User: Which surface does this 93-residue minibinder cover on ATP synthase F1 subunit epsilon from an uncultured Clostridium species?

Target: MKVFNLLISTPEEMFFEGDVRSIKAKTSFGQFQMLADFEPFVASLRPCILTLVDENGTSKQYAISEGIIETKGDSVVICVNTIEAKESINLEKAEESKVRAEQRVNSKDYKIEKDRAKNALDRAKARIELSK

Starting binder: DKPRKFTVVVKKDGKEVLVVELTVTGYARSNRLMDAAAAVAAEIAKDLGGNRKLFVQAAFQLRPIADKLADEAPGKPPTPLEVEVKITNLEDQ

This is the structural model for those sequences.
Amino acid sequence: MKVFNLLISTPEEMFFEGDVRSIKAKTSFGQFQMLADFEPFVASLRPCILTLVDENGTSKQYAISEGIIETKGDSVVICVNTIEAKESINLEKAEESKVRAEQRVNSKDYKIEKDRAKNALDRAKARIELSK
Amino acid sequence: DKPRKFTVVVKKDGKEVLVVELTVTGYARSNRLMDAAAAVAAEIAKDLGGNRKLFVQAAFQLRPIADKLADEAPGKPPTPLEVEVKITNLEDQ
Repeated sequence: MKVFNLLISTPEEMFFEGDVRSIKAKTSFGQFQMLADFEPFVASLRPCILTLVDENGTSKQYAISEGIIETKGDSVVICVNTIEAKESINLEKAEESKVRAEQRVNSKDYKIEKDRAKNALDRAKARIELSK
Repeated sequence: DKPRKFTVVVKKDGKEVLVVELTVTGYARSNRLMDAAAAVAAEIAKDLGGNRKLFVQAAFQLRPIADKLADEAPGKPPTPLEVEVKITNLEDQ
């Protein structure tokens, strides 16, 4: 099975480096699944569940914040503020964040930027979904 | 939307090694400003040898600036902004 090298970094650490068969995530342009030999691109990532399939075919899932992705042939870099496996998620805190974000999304205050509120909501939703 | 200009100055060991000028038009929303930050980070990494660790360094320094620009009030004349990106440790794997 053809693979590509994936690097996932946060400001604090290199979270993952290894060969993978595929990744699935969301960009500002929509959901995507990427296999080896993908066309090069650079984009922002939206908060979502990042799914990777490693070189052995094992699926791994993480809740990610918004961030940036760059692909170059056989190499991919993902930069996110936070990335969490199921075991690292504080469900109570994620539920509280969801409530706050929903209030911002549904607010009639025209000064609230809805895109940022939606990102906060999607961050919380991804954490809740993954922790189940 | 009014054009917003900023200059990204990349320094290595205190020496200027690259200057990127960016004019952002039509980017009033945070996700579009984040796309612009990603493109600048990729250009910096490309011009300095293509090391993906350089992309990471640039990306994390430019992202807070995109967030700050997304928070600026509409209708205010943009103040030119000079952004310094510092790179270190070019001997990555």

Advisor: Its two helices cover a face of the target's beta strands, including Val42, Ile68, Val77 and Cys79, and reach a charged target helix bearing Glu113, Asp115 and Arg116. Every structure and binding outcome here comes from computation rather than experiment. Each step is compared with the parent sequence, the best design so far.

User: Would F60D set this binder back?

Advisor: Yes, predicted binding worsens. Phe60, on the binder's second helix, rests against target Ser9, Thr10, Pro11, Cys79 and Val80. The variant has no reliable placement, probably because a small, charged aspartate cannot replace that broad ring. The parent sequence stays.

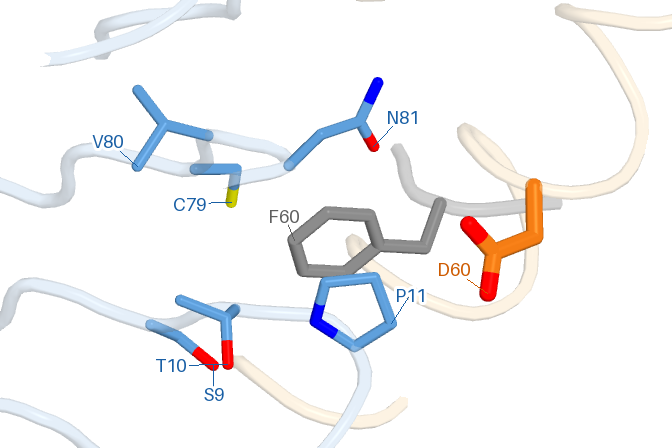
F60D overlaid on the parent pose near target Ser9, Pro11 and Cys79, with the old side chain gray, the new one orange and target residues blue. In every panel, a dashed line is a polar contact in that particular model; the description keeps to bonds found in a majority of the models.

User: Gain, loss or no change from M34R with V56L?

Advisor: A predicted loss, so neither is kept. First-helix Met34 lies against target Ser44 and Ile68, and second-helix Val56 against target Ser9 and Cys79. The new arrangement is uncertain; either a partly buried charge or crowding by leucine could be responsible.

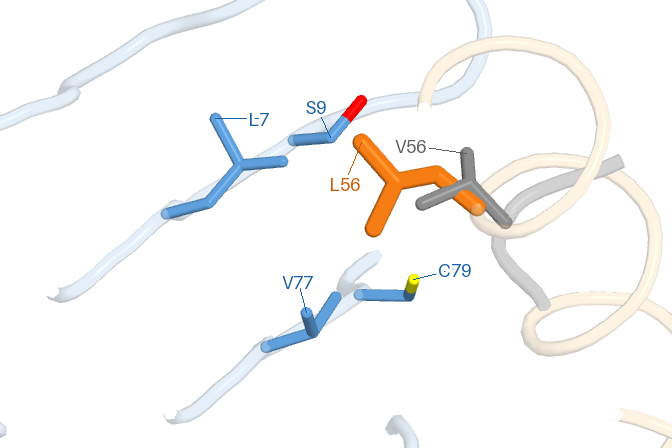
V56L beside target Leu7, Ser9, Val77 and Cys79.

User: Tighter or looser binding after D35E, R52W and A70L?

Advisor: Looser, as modelled, and all are dropped. Binder Asp35 hydrogen-bonds to target Ser28 and Ser44, binder Arg52 forms a salt bridge with target Glu17, and binder Ala70 grazes target Glu113. Tryptophan cannot keep that bridge, but the variant's contacts are unresolved and no single substitution can be blamed.

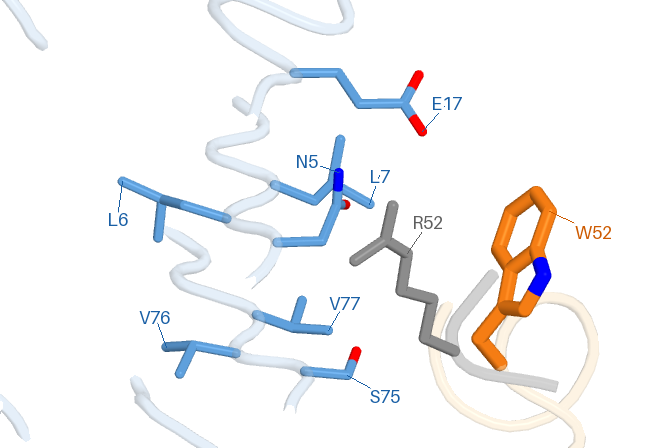
R52W overlaid on the parent pose near target Asn5, Leu7 and Glu17.

User: Describe the predicted binding consequence of S30N.

Advisor: Negligible. Ser30, on the binder's first helix, sits against target Arg116. Asparagine only brushes target Asp115, Arg116 and Asn119, apparently adding little, so serine stays.

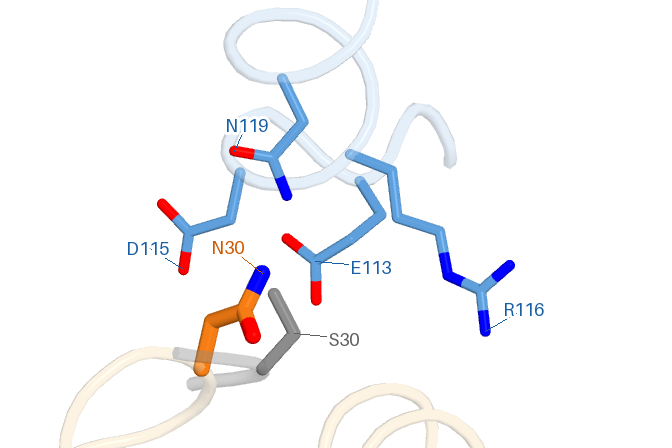
S30N beside target Asp115, Arg116 and Asn119.

User: Could F60A give the binder a tighter hold?

Advisor: No, a looser hold is predicted, with no dependable docking. Alanine adds no charge, which suggests that losing the ring's packing around target Pro11 and Cys79 is costly in itself. The binder keeps Phe60.

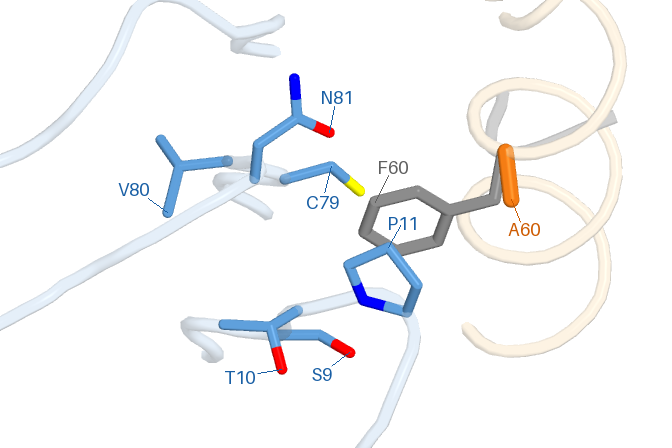
F60A beside target Ser9, Pro11 and Cys79.

User: Would A42L be a step backward?

Advisor: Yes, computed binding worsens, and alanine stays. Ala42, on the binder's first helix, nestles against the target's Val42. Leucine is also nonpolar but may be too large for that gap, though the variant's placement is too uncertain to tell.

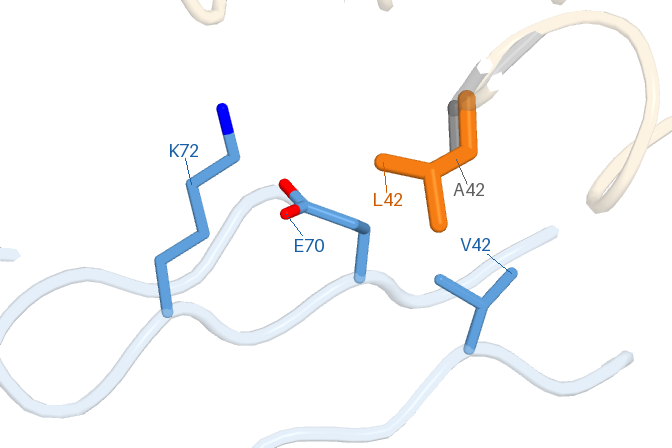
A42L beside target Val42, Glu70 and Lys72.

User: Gain, loss or no change from K53L, F55L and V56L?

Advisor: A predicted loss, and none carries forward. On the binder's second helix, Lys53 has no lasting partner, Phe55 covers target Ile68, Glu70, Val77 and Cys79, and Val56 meets target Ser9 and Cys79. No trustworthy complex emerges, hinting that this patch needs particular shapes as well as hydrophobicity.

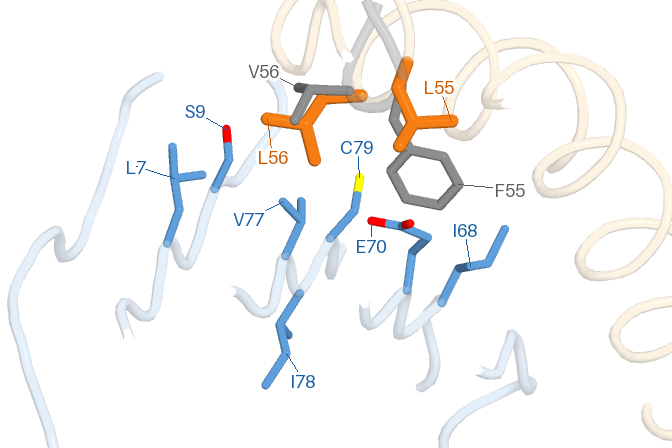
F55L and V56L beside target Ser9, Ile68, Val77 and Cys79.

User: Tighter or looser after S30G?

Advisor: Neither, really, in the prediction. Glycine gives up serine's contact with target Arg116 and just skims target Asp115, so the serine side chain seems to contribute little. The parent sequence is unchanged.

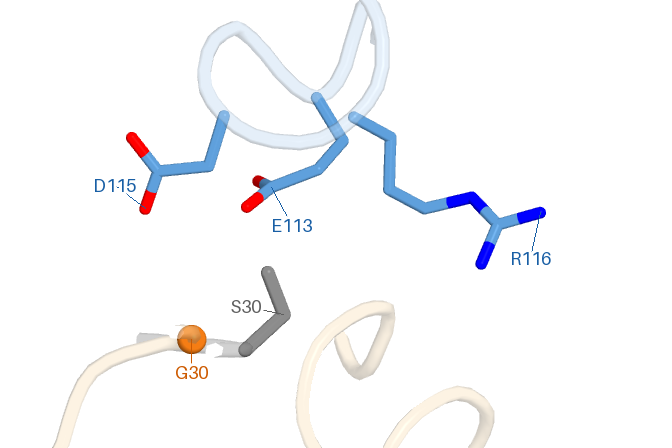
S30G beside target Glu113, Asp115 and Arg116.

User: What is expected for binding with R52E?

Advisor: Decline. Binder Arg52 hydrogen-bonds to target Asn5, lies along target Leu7 and Val77, and pairs with target Glu17. The variant cannot be placed reliably; glutamate is shorter and would probably repel that acidic partner. Arginine stays.

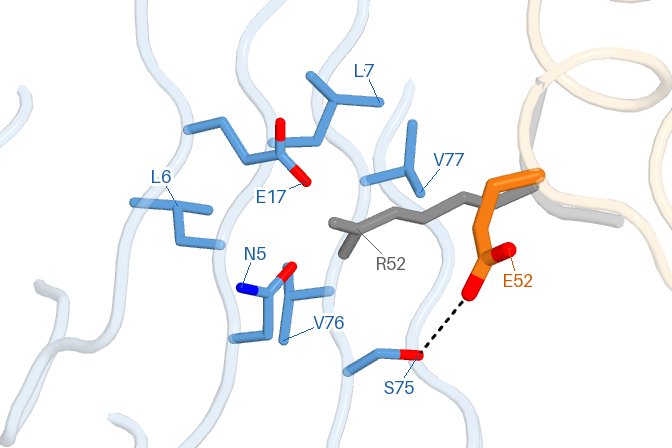
R52E beside target Asn5, Leu7, Glu17 and Val77.

User: Could S30Y with D71M tighten the hold?

Advisor: Yes, a tighter hold is predicted. Binder Tyr30 hydrogen-bonds to target Glu66 and lies against target Asp115 and Arg116, reaching further than serine. On the second helix, Met71 retains aspartate's packing against target Arg116, losing the salt bridge but removing a negative charge near target Glu113. Binder Asp67 now bridges to that arginine instead.

Elsewhere, binder Arg52 gains hydrogen bonds to the target backbone at Asn5 and Val76, while binder Asp35 and Arg63 lose theirs to the target's Ser44 backbone and Asn81, respectively. Either substitution could drive the gain, and both enter the parent sequence.

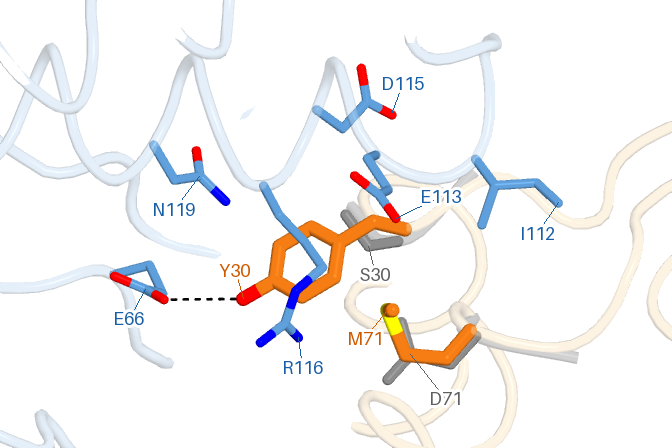
S30Y and D71M beside target Glu66, Glu113, Asp115 and Arg116.

User: Would F55M with M71I be a step backward?

Advisor: Yes, predicted binding worsens greatly, and both are discarded. Binder Phe55 spans target Val42, Ile68, Glu70, Val77 and Cys79, while binder Met71 meets target Arg116. Their replacements' contacts are uncertain. Losing the flat ring, or putting a beta-branched residue in the helix, may spoil the fit.

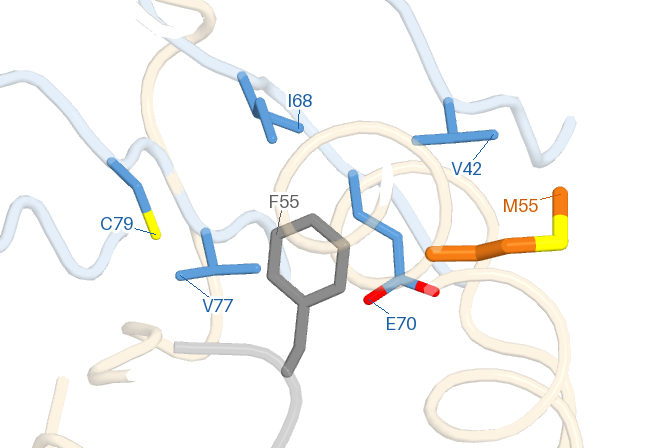
F55M overlaid on the parent pose near target Val42, Ile68 and Val77.

User: Gain, loss or no change from E72F?

Advisor: A large predicted loss, so glutamate stays. Glu72, on the binder's second helix, has no persistent target contact, and the variant finds no convincing position. The contacts do not explain this result.

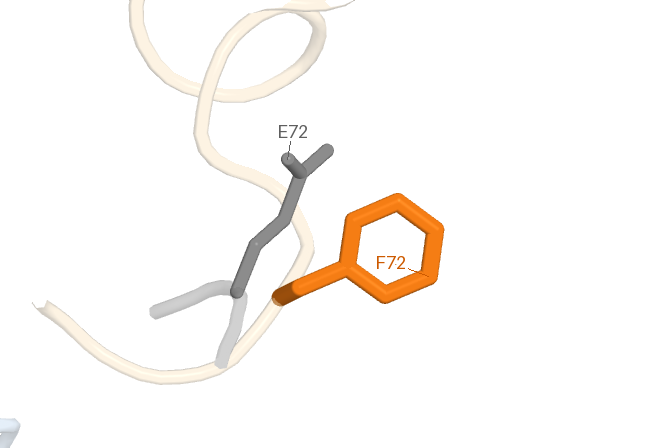
E72F overlaid on the parent pose, with no target residue close enough to draw.

User: Tighter or looser after M34Y?

Advisor: Much looser, as computed. Binder Met34 only grazes target Ser44 in this parent sequence, yet tyrosine leaves the docking unresolved. Perhaps the site accommodates a flexible nonpolar chain better than a rigid ring. Methionine stays.

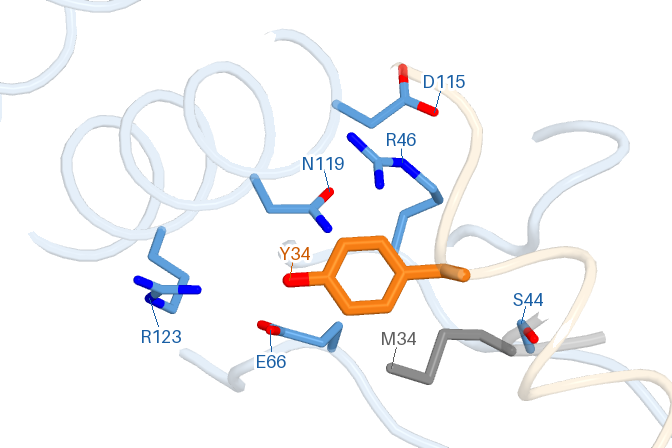
M34Y overlaid on the parent pose near target Ser44, Arg46 and Glu66.

User: Sum up the binding consequence of R29E, R32Q and R63M.

Advisor: A large predicted improvement, and all three join the parent sequence. Second-helix Met63 keeps arginine's packing against target Gly67 and Ile68, without the charge or the hydrogen bond to that glycine's backbone. Binder position 32 has no steady contact either way. In a binder loop, Glu29 turns a salt bridge with target Asp115 into a like-charge approach.

New contacts also form: binder Tyr30 with target Asn119, binder Met34 with target Gly67, and a hydrogen bond from binder Asn31 to target Arg46. A neutral chain may suit the nonpolar patch better, but no substitution is tested alone.

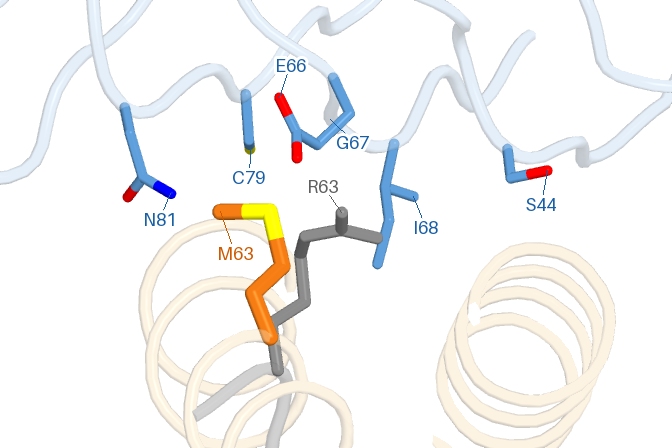
R63M beside target Gly67, Ile68 and Asn81.

User: Could A38G with F60I give a tighter hold?

Advisor: No, the modelled hold is far looser, and neither is retained. First-helix Ala38 touches target Ala43 and Ile68. Glycine removes that methyl group and may destabilize the helix, while isoleucine offers less surface than the binder's Phe60. Where the variant sits is unclear.

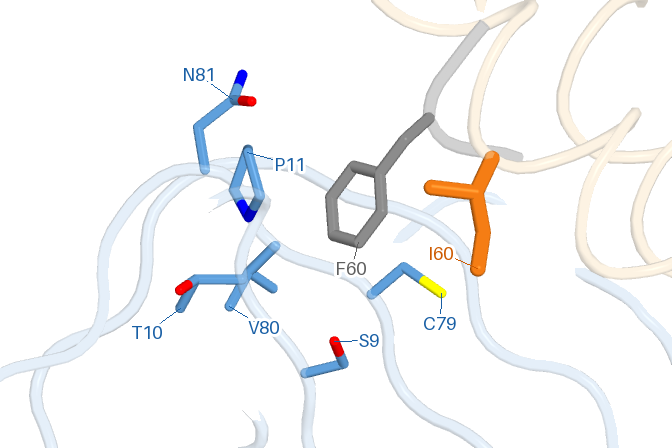
F60I overlaid on the parent pose near target Ser9, Pro11 and Cys79.

User: Would G50Q, A59R and D67E set the binder back?

Advisor: Yes, predicted binding worsens sharply, so the parent sequence stands. Binder loop position 50 still brushes target Lys72, and binder Glu67 preserves the bridge to target Arg116. Second-helix Arg59 touches target Ile68 as well as alanine's partner, Cys79. Its bulk and charge in a nonpolar spot are a plausible cause, though not an isolated one.

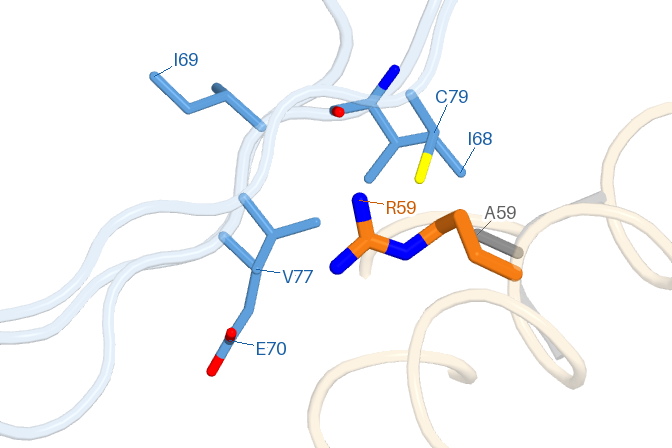
A59R beside target Ile68, Glu70 and Cys79.

User: Gain, loss or no change from P74I?

Advisor: A predicted gain, and it is carried forward. This binder loop residue trades proline's contact with target Tyr110 for packing against target Glu113. Binder Asn31 loses its hydrogen bond to target Arg46 but gains packing and a backbone hydrogen bond with target Asp115. Releasing proline's backbone constraint may help the binder settle against the target helix.

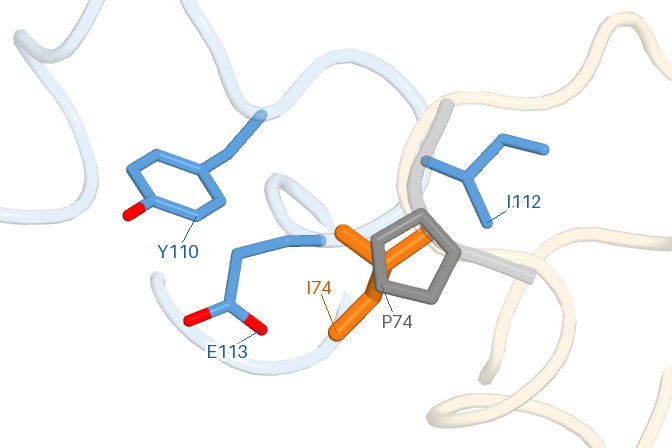
P74I beside target Tyr110, Ile112 and Glu113.

User: Tighter or looser after F60I alone?

Advisor: Far looser, by prediction, so phenylalanine stays. Isoleucine keeps target Pro11 but loses target Ser9, Thr10, Cys79 and Val80, and binder Arg52 loses its hydrogen bond to the target's Val76 backbone. Together with the aspartate and alanine results, this suggests the site needs the ring's breadth.

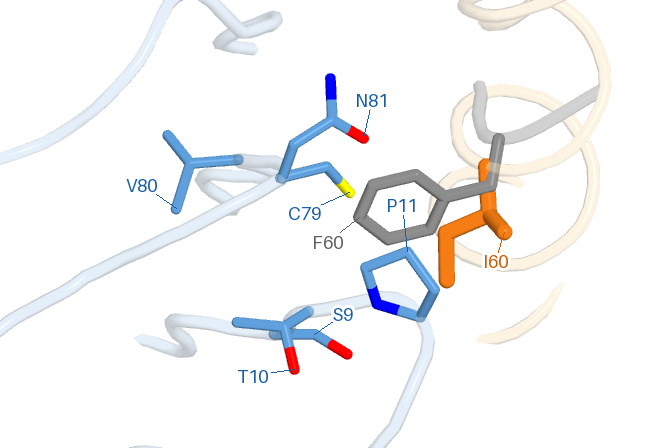
F60I beside target Ser9, Thr10, Pro11, Cys79 and Val80.

User: Which design comes out best, and what does this target want?

Advisor: The best carries R29E, S30Y, R32Q, R63M, D71M and P74I. It has a confidently modelled interface and is predicted to bind far better than the start.

Final binder: DKPRKFTVVVKKDGKEVLVVELTVTGYAEYNQLMDAAAAVAAEIAKDLGGNRKLFVQAAFQLMPIADKLAMEAIGKPPTPLEVEVKITNLEDQ

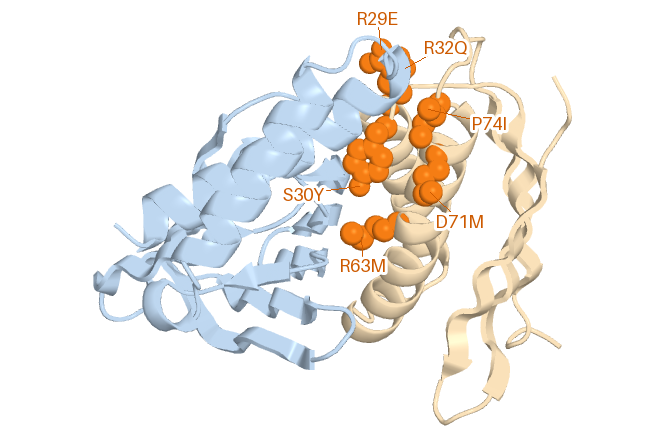
The final complex, with the target pale blue, the binder pale orange and side chains that differ from the start as orange spheres.

Against the target's strands, the predictions favor keeping binder Phe60 as a broad ring, Ala42 small, and Arg52 positive beside target Glu17. Binder Phe55, Val56, Ala38, Ala59 and the hydrogen-bonding Asp35 also look worth preserving, although they change only in combinations.

Around that core, the predictions favor binder Ile74 in the loop, Tyr30 together with Met71 against the target helix, and neutral Met63 in company with Glu29 and Gln32. Binder Asp67 supplies the salt bridge to target Arg116.

They disfavor smaller residues at binder position 60, charge reversal at 52, extra bulk at 42, tyrosine at 34, phenylalanine at 72 and probably arginine at 59.